# Side-chain preferences of a minibinder against indole-3-glycerol phosphate synthase

The site on bacterial indole-3-glycerol phosphate synthase posed a problem of mixed chemistry: a binder had to cover scattered nonpolar side chains while accommodating the charged and polar groups between them. A lysine-rich helix formed one part of the surface, and loops with exposed backbone formed the other.

Target sequence: MILEKIVSLKRKKVEIEKSIISIENLQKRIRDLDTRDFKGAIGKNKKLNIIGEVKKASPSKGVIREDFDPISIGRIYEKNQINAISVLTEENFFLGKDEYLSLIKKETKIPILRKDFIIDSYQIYQSKELGADAILLIGALLTKRELIEFQKIAKDINLQCLVEVHNLEELGKVLETGTEIIGINNRNLKTFEVTIETTEKLIGYIPKDKVVISESGISNRKDMEYLKSIGLDGVLIGESFMKSKSIENKIKELRGE

Starting 63-residue binder: SKRLSRLLRDYLEEGKAFNDVEIAELEKNPKGNEMRLIVFRDRSREFATALARLSKIEAEDAQ

The predicted pose of the binder on its target:
């Protein structure tokens, strides 16, 4: 299964990274780094906030955007008042790169979420060194104990966490860990099936003080209007933007402009 | 170091194996999978190139 392959390769990659830069040295490198307020950028307000994703490929689709310029994409997102940027850094199945995140951080002023598969605390410190303002934690991959530990580590170094869930079982676990930002992923990680009904089923179980983001399957203005009507704080959109000839026009379409 | 070389070899070999298995599966029905095949084929070639380079380095260090 693809998820197991991603995690297996990531675990080996992290061990290589640890042997090159120790966690102690990594902690020294991040001491003076500031972060942008990811939660504030996507949190409670009257609007449905948008996290724009920078993604060249995915396991289910292969290459999504052949003309792929991460800096240009990040600048387009910022120019068009996208609230935050999500950057894929998983290199084997998404063709992401750590350097894309660092370059976009340098060239924009809005908060950046590192979209990767975090399975080891080393990666949390590494994310800050790369310039991330928030990290993805995946409820399907992490135990309750790991979620608590990883969120504490992130908080101690001023990183925020978007914690992703796919179903009620995962949501129940995640809600017990003090999570502030919950991402509902409408894509099944095993079958790749996508339905916005997942967000509809889960939103009612989430306390009102949490920031709630819907991910995957959002492609038109009707989707945006529906998700706003059921009380979401924002959406994370990748494929719809990456497939578009004009990302700017797609943003305007989704906002009804 | 020997530990770094071993870690790197394990990573590269597993990466290539994963991509090669996926390539073989997708090639059973290549229509509709062209964009996915591009990714796996490119990654497999990159892993193979890196393994060849690592083998040369290991052979030179053994002298």
């Amino acid at each position: 299964m693809i998820l197991e392959k991603i995690v297996s390769l990531k675990r080996k990659k992290v061990e290589i990274e640890k042997s090159i830069i120790s966690i102690e040295n990594l902690q020294k490198r991040i001491r003076d780094l500031d972060t942008r307020d990811f939660k504030g950028a996507i949190g409670k307000n009257k609007k449905l906030n948008i996290i724009g994703e920078v993604k060249k490929a995915s396991p289910s689709k292969g290459v999504i955007r052949e003309d792929f310029d991460p800096i240009s994409i990040g600048r387009i997102y910022e120019k068009n008042q996208i609230n935050a940027i999500s950057v894929l850094t998983e290199e084997n199945f998404f063709l992401g790169k750590d350097e894309y995140l660092s370059l976009i951080k340098k060239e924009t002023k809005i908060p950046i979420l590192r979209k990767d598969f975090i399975i080891d605390s080393y990666q949390i410190y590494q994310s800050k060194e790369l310039g991330a303002d928030a990290i993805l934690l995946i409820g399907a991959l992490l135990t309750k104990r790991e979620l608590i530990e990883f969120q504490k580590i992130a908080k101690d170094i001023n990183l925020q966490c978007l914690v992703e869930v796919h179903n009620l079982e995962e949501l129940g676990k995640v809600l017990e860990t003090g999570t502030e930002i919950i991402g509902i992923n409408n894509r099944n990680l095993k079958t790749f099936e996508v339905t916005i009904e997942t967000t509809e089923k889960l939103i009612g179980y989430i306390p009102k003080d949490k920031v709630v983001i819907s991910e995957s399957g959002i492609s038109n203005r009707k989707d945006m209007e529906y998700l706003k009507s059921i009380g979401l704080d924002g959406v994370l959109i990748g494929e719809s933007f990456m497939k578009s000839k004009s990302i700017e026009n797609k943003i305007k379409e989704l906002r009804g402009e | 170091s020997k530990r770094l070389s071993r870690l790197l070899r394990d990573y590269l070999e597993e990466g290539k194996a994963f991509n090669d298995v996926e390539i073989a599966e997708l090639e059973k029905n290549p229509k509709g999978n062209e964009m996915r095949l591009i990714v796996f084929r490119d990654r497999s070639r990159e892993f193979a190139t890196a393994l060849a380079r690592l083998s040369k380095i290991e052979a030179e260090d053994a002298q």

The binder's first helix lay along the target helix from K5 to I16, while its second met the target loops around P59 to V63 and N92 to L95. Each round compared one swap with the baseline, the best design up to that point. All structures and binding effects were computed, and none was measured experimentally.

## 1. E14->N

Binder E14, in the first helix, hydrogen-bonded to target S8, lay against L9 and K12, and formed a salt bridge with that lysine. The E14->N variant's affinity was estimated to be far lower than the baseline's, and the swap was dropped. The variant could not be placed reliably on the target, leaving open whether losing glutamate or introducing asparagine, a poor helix former, was responsible.

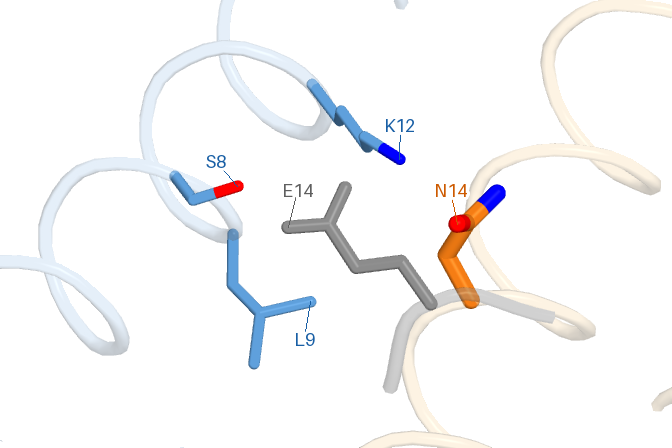
E14->N beside target S8, L9 and K12, with the old side chain in gray, the new one in orange and target residues in blue. Here and below, any dashes link polar atoms that lie close in one sampled model; the text counts only contacts that most of the models share.

## 2. R36->N

In the second helix, binder R36 hydrogen-bonded to the backbone of target P59 and ran along S60, K61 and G62. According to the model, R36->N likely had little effect on binding, so the baseline stood. Asparagine bonded to the backbone of target V63, and binder R43 to that of target E91. These gains may have offset lost contacts with target K5 and K12, including binder E22's salt bridge.

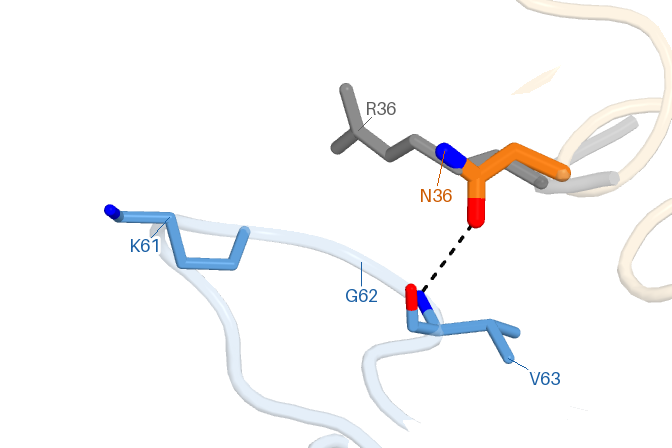
R36->N near target K61, G62 and V63, with the old binder laid onto the new pose.

## 3. F18->A

The ring of binder F18, in the first helix, rested on target K5 and L9. The binder bearing F18->A outperformed the baseline by a wide predicted margin and replaced it. Alanine still touched target K5, while binder L7, E14 and V21 gained packing against target I16, S8 and K5, respectively. Some second-helix contact with target G62 and V63 was lost. Removing the ring probably let the first helix settle more closely along the target.

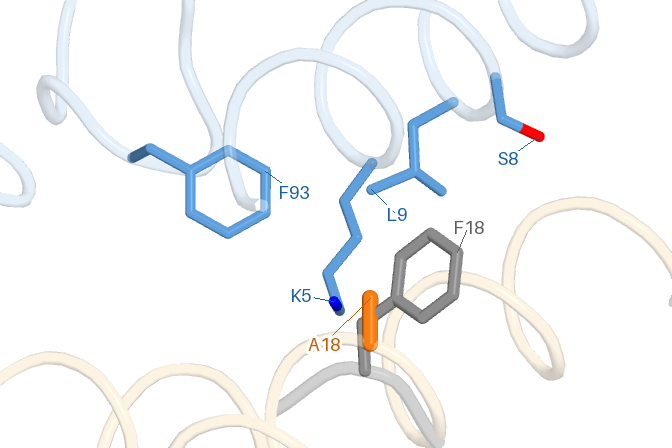
F18->A among target K5, S8, L9 and F93.

## 4. E22->Q

Binder E22, late in the first helix, touched target I2 and K5 and paired with the lysine's charge. With E22->Q, the binder was predicted to engage the target less tightly than the baseline did, and glutamate was retained. Glutamine kept only the contact with target I2. Because the two side chains are similar in size, the missing salt bridge was the likely cause.

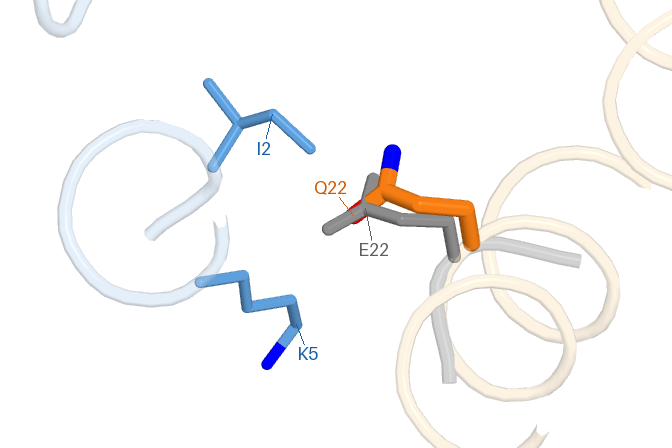
E22->Q alongside target I2 and K5.

## 5. F47->K

Binder F47, in the second helix, only grazed target N92. In the model, F47->K likely made a far looser binder, and it was set aside. Lysine hydrogen-bonded to target N92, but binder V21 and E22 lost packing against target K5, as did binder F40 against target I2. The phenylalanine may have supported the arrangement of the binder's own helices.

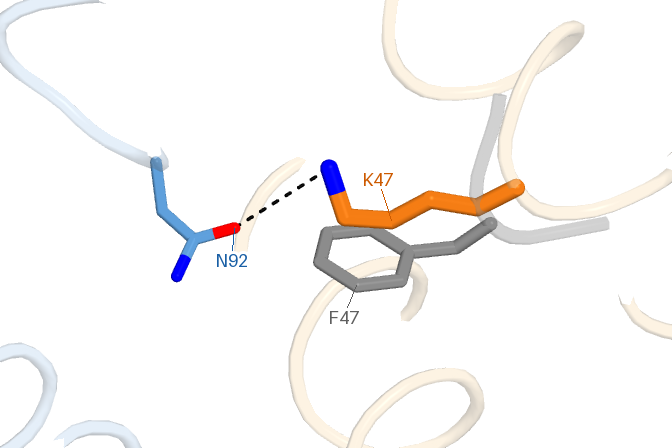
F47->K next to target N92.

## 6. L8->H

Early in the first helix, binder L8 made only marginal contact with target I16. The estimated affinity of the L8->H variant fell far below that of the baseline, which was kept. Histidine packed against target I16, while binder V39 parted from target L95. These small changes did not readily explain so large a loss.

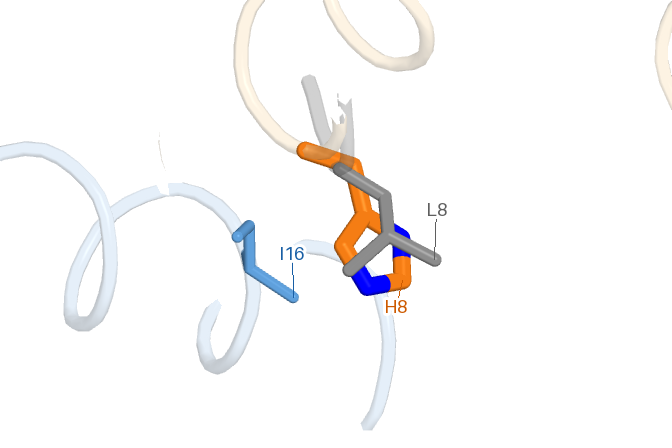
L8->H beside target I16.

## 7. F47->T

This round returned to binder F47 and its glancing contact with target N92. The calculations indicated that F47->T likely diminished binding greatly, so phenylalanine stayed. Threonine made no lasting target contact. Binder M35 and R36 gained contacts with target V63 and G62, but binder V21 and E22 again lost packing against target K5. That two different replacements disturbed the same distant contacts suggested a structural role for the ring.

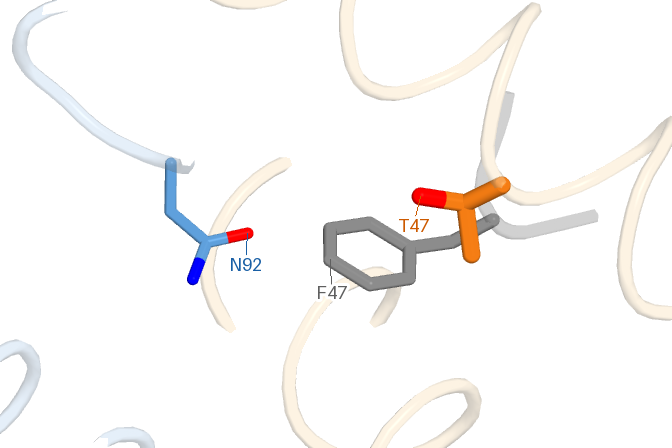
F47->T near target N92.

## 8. L7->F

Binder L7, in the first helix, sat against target E15 and I16. The binder bearing L7->F substantially underperformed the baseline in the predictions and was discarded. No dependable bound arrangement emerged. A rigid aromatic ring may have been too bulky for the space that leucine occupied.

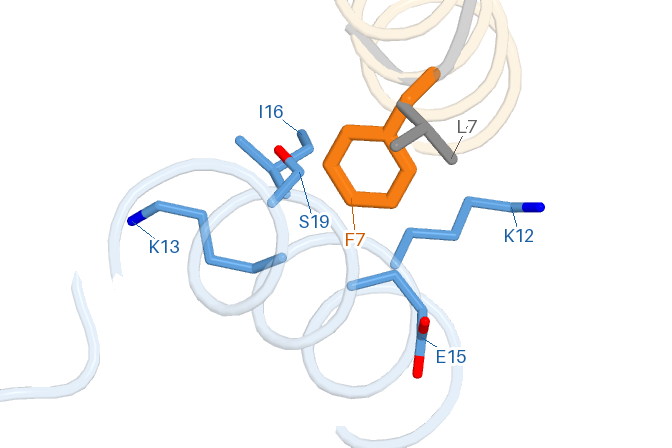
L7->F amid target K12, K13, E15, I16 and S19, with the variant laid onto the earlier design's pose.

## 9. M35->N

Binder M35, in the second helix, lightly brushed target K61, G62 and V63. The M35->N variant was predicted to engage the target more tightly than the baseline did, and the swap was carried forward with F18->A. Asparagine hydrogen-bonded to the backbone of target K61 and V63. Its short amide, able both to donate and to accept hydrogen bonds, probably suited this exposed loop better than methionine.

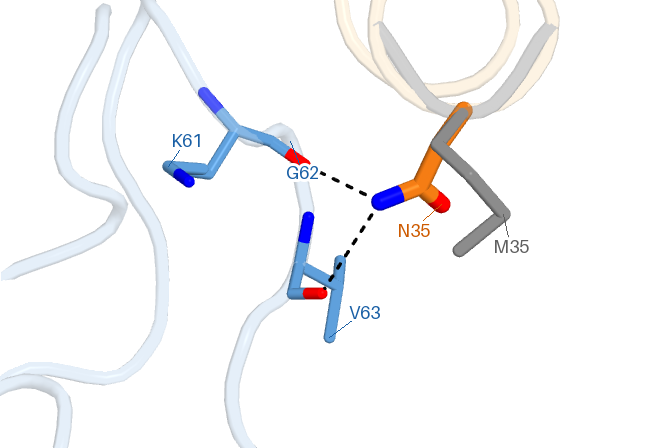
M35->N beside target K61, G62 and V63.

## 10. A18->Y

The methyl group of binder A18 rested against target K5. By the model's estimate, A18->Y likely made the binder looser than the baseline, and alanine remained. Tyrosine reached target I2, K5 and F93, and binder L8 gained packing against target I16. However, binder V21, E22 and R36 lost contact with target K5, I2 and K61, respectively. As with phenylalanine, a ring here seemed to make its contacts at the expense of others.

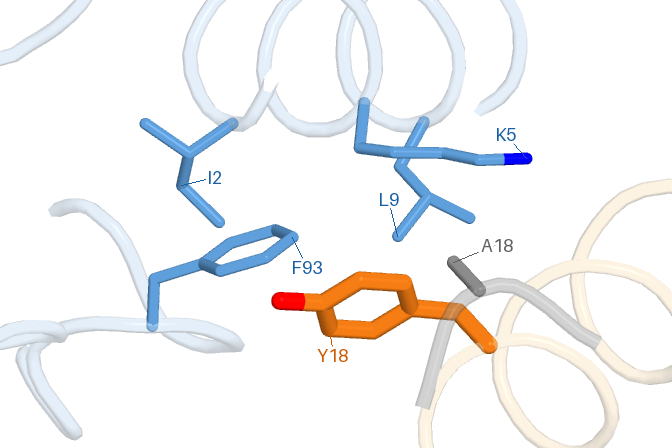
A18->Y among target I2, K5, L9 and F93.

## 11. E14->G

Binder E14 now lay against target S8, L9 and K12, with its hydrogen bond and salt bridge intact. The E14->G variant's affinity was estimated to be close to the baseline's, and the swap was not adopted. Glycine scarcely reached target L9 and K12, while binder L8 gained contact with target I16. The glutamate's polar interactions thus appeared dispensable in this baseline; the earlier asparagine penalty may have reflected that residue or the different background.

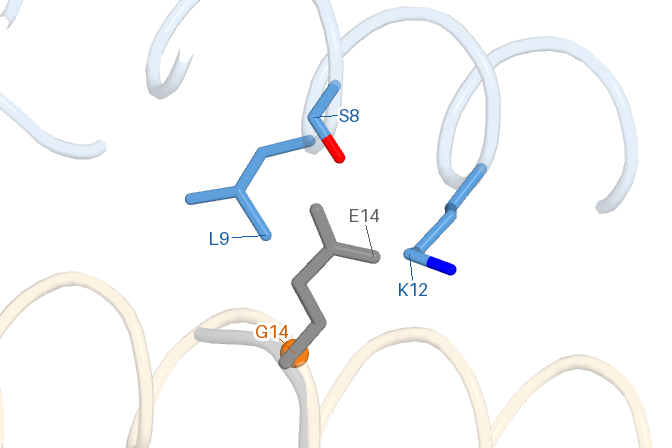
E14->G facing target S8, L9 and K12.

## 12. R43->Y

Binder R43, in the second helix, hydrogen-bonded to target N92 and leaned on L95. The model suggested that R43->Y sharply diminished binding, so arginine was kept. Tyrosine bonded to the backbone of target E91 and packed against E91, N92 and L95, and binder N35 and F47 also gained contacts. The fuller interface did not explain the result, though arginine's charge or flexibility may have mattered.

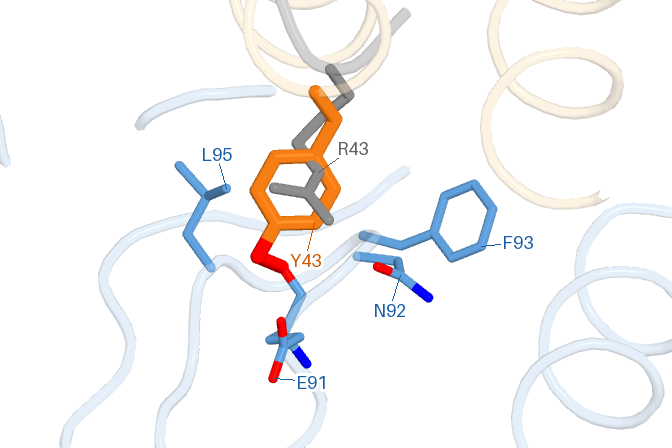
R43->Y beside target E91, N92, F93 and L95.

## 13. Y11->E

From the first helix, binder Y11 nestled among target L9, K12, K13 and I16 and hydrogen-bonded to E91 and N92. The binder bearing Y11->E was predicted to fare far worse than the baseline and was dropped. Its position on the target was uncertain. Glutamate probably could not replace the ring's nonpolar packing, and it would have brought negative charge toward target E91.

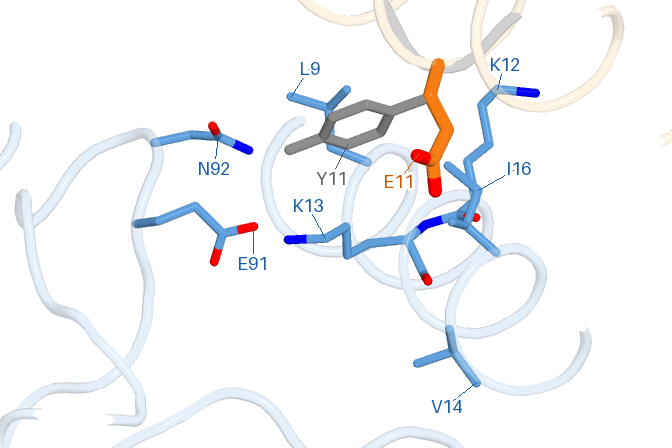
Y11->E among target L9, K12, K13, V14, I16, E91 and N92, with the variant laid onto the earlier design's pose.

## 14. E14->W

Binder E14 still contacted target S8, L9 and K12 through packing and polar bonds. With E14->W, the binder was expected to engage the target about as tightly as the baseline, which remained unchanged. Tryptophan covered the same residues without the hydrogen bond or salt bridge. Tolerance of both glycine and tryptophan suggested that neither size nor charge was decisive here.

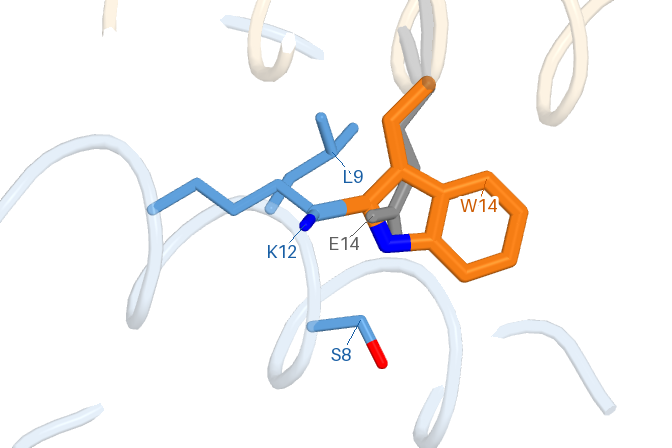
E14->W alongside target S8, L9 and K12.

## 15. N19->F

Binder N19, in the first helix, only skimmed target F93. The calculations indicated that N19->F likely made a tighter binder, and this variant became the baseline. Phenylalanine packed against target N92 and F93, plausibly covering nonpolar loop surface that the small amide had left exposed.

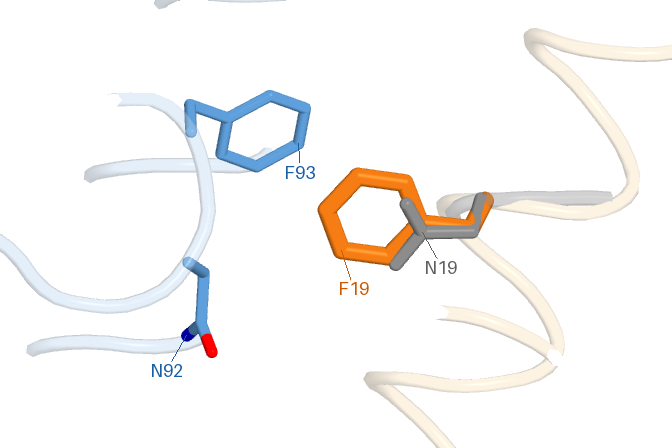
N19->F next to target N92 and F93.

## 16. F19->E

The newly introduced binder F19 lay against target N92 and F93. Affinity with F19->E was estimated to be much lower than the baseline's, so the ring was retained. The model yielded no trustworthy placement for this variant. A carboxylate presumably sacrificed the ring's packing and was costly to bury beside target F93.

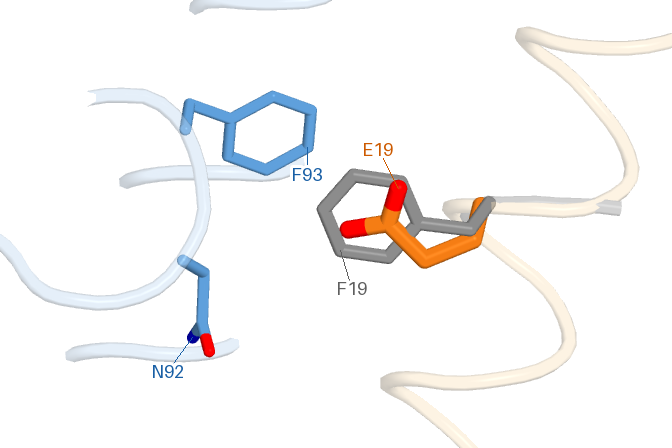
F19->E near target N92 and F93, with the variant laid onto the earlier design's pose.

## 17. R36->L

Binder R36 hydrogen-bonded to the backbone of target P59 and touched S60 and K61. According to the model, R36->L likely left binding about the same, and the baseline was kept. Leucine packed against target P59, S60 and K61, binder N35 regained a bond to the backbone of target K61, and binder V39 shifted from target L95 to V63. As with asparagine, alternative loop contacts seemed to compensate for the arginine.

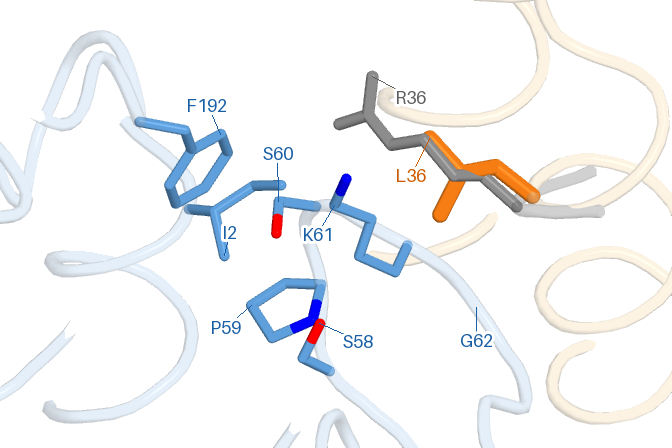
R36->L among target I2, S58, P59, S60, K61, G62 and F192.

## The final design and the target's preferences

The best design combined F18->A + N19->F + M35->N. It was predicted to bind far better than the start, and its interface was modelled with confidence.

Final sequence: SKRLSRLLRDYLEEGKAAFDVEIAELEKNPKGNENRLIVFRDRSREFATALARLSKIEAEDAQ

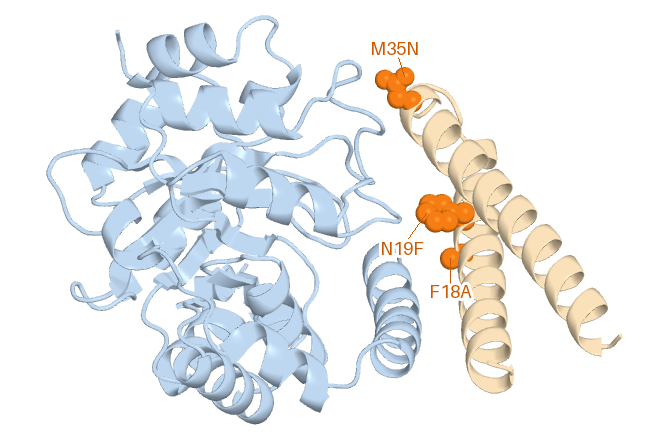
The whole final complex, with the target in pale blue, the binder in pale orange and side chains that differ from the start as orange spheres.

Along the target helix, the predictions favored a close fit. Binder Y11 supplied both a ring for packing and a hydroxyl for target E91 and N92. Leucines at binder positions 7 and 8 met target I16, while a small residue at position 18 and an acidic one at 22 suited target K5.

At the loops, the predictions favored phenylalanine at binder position 19 against target F93, arginine at 43 against target N92 and L95, and asparagine at 35, although its backbone hydrogen bonds did not persist in every model. Binder V39 and F40 added nonpolar contacts but were never varied. Binder position 36 tolerated asparagine and leucine, and position 14 tolerated glycine and tryptophan, though asparagine there fared poorly in the starting design.

The binder changes to avoid, on these predictions, were rings at positions 7, 8, 18 and 43, glutamate at 11 or 19, loss of charge at 22, and polar replacements for F47, which seemed to matter despite hardly reaching the target.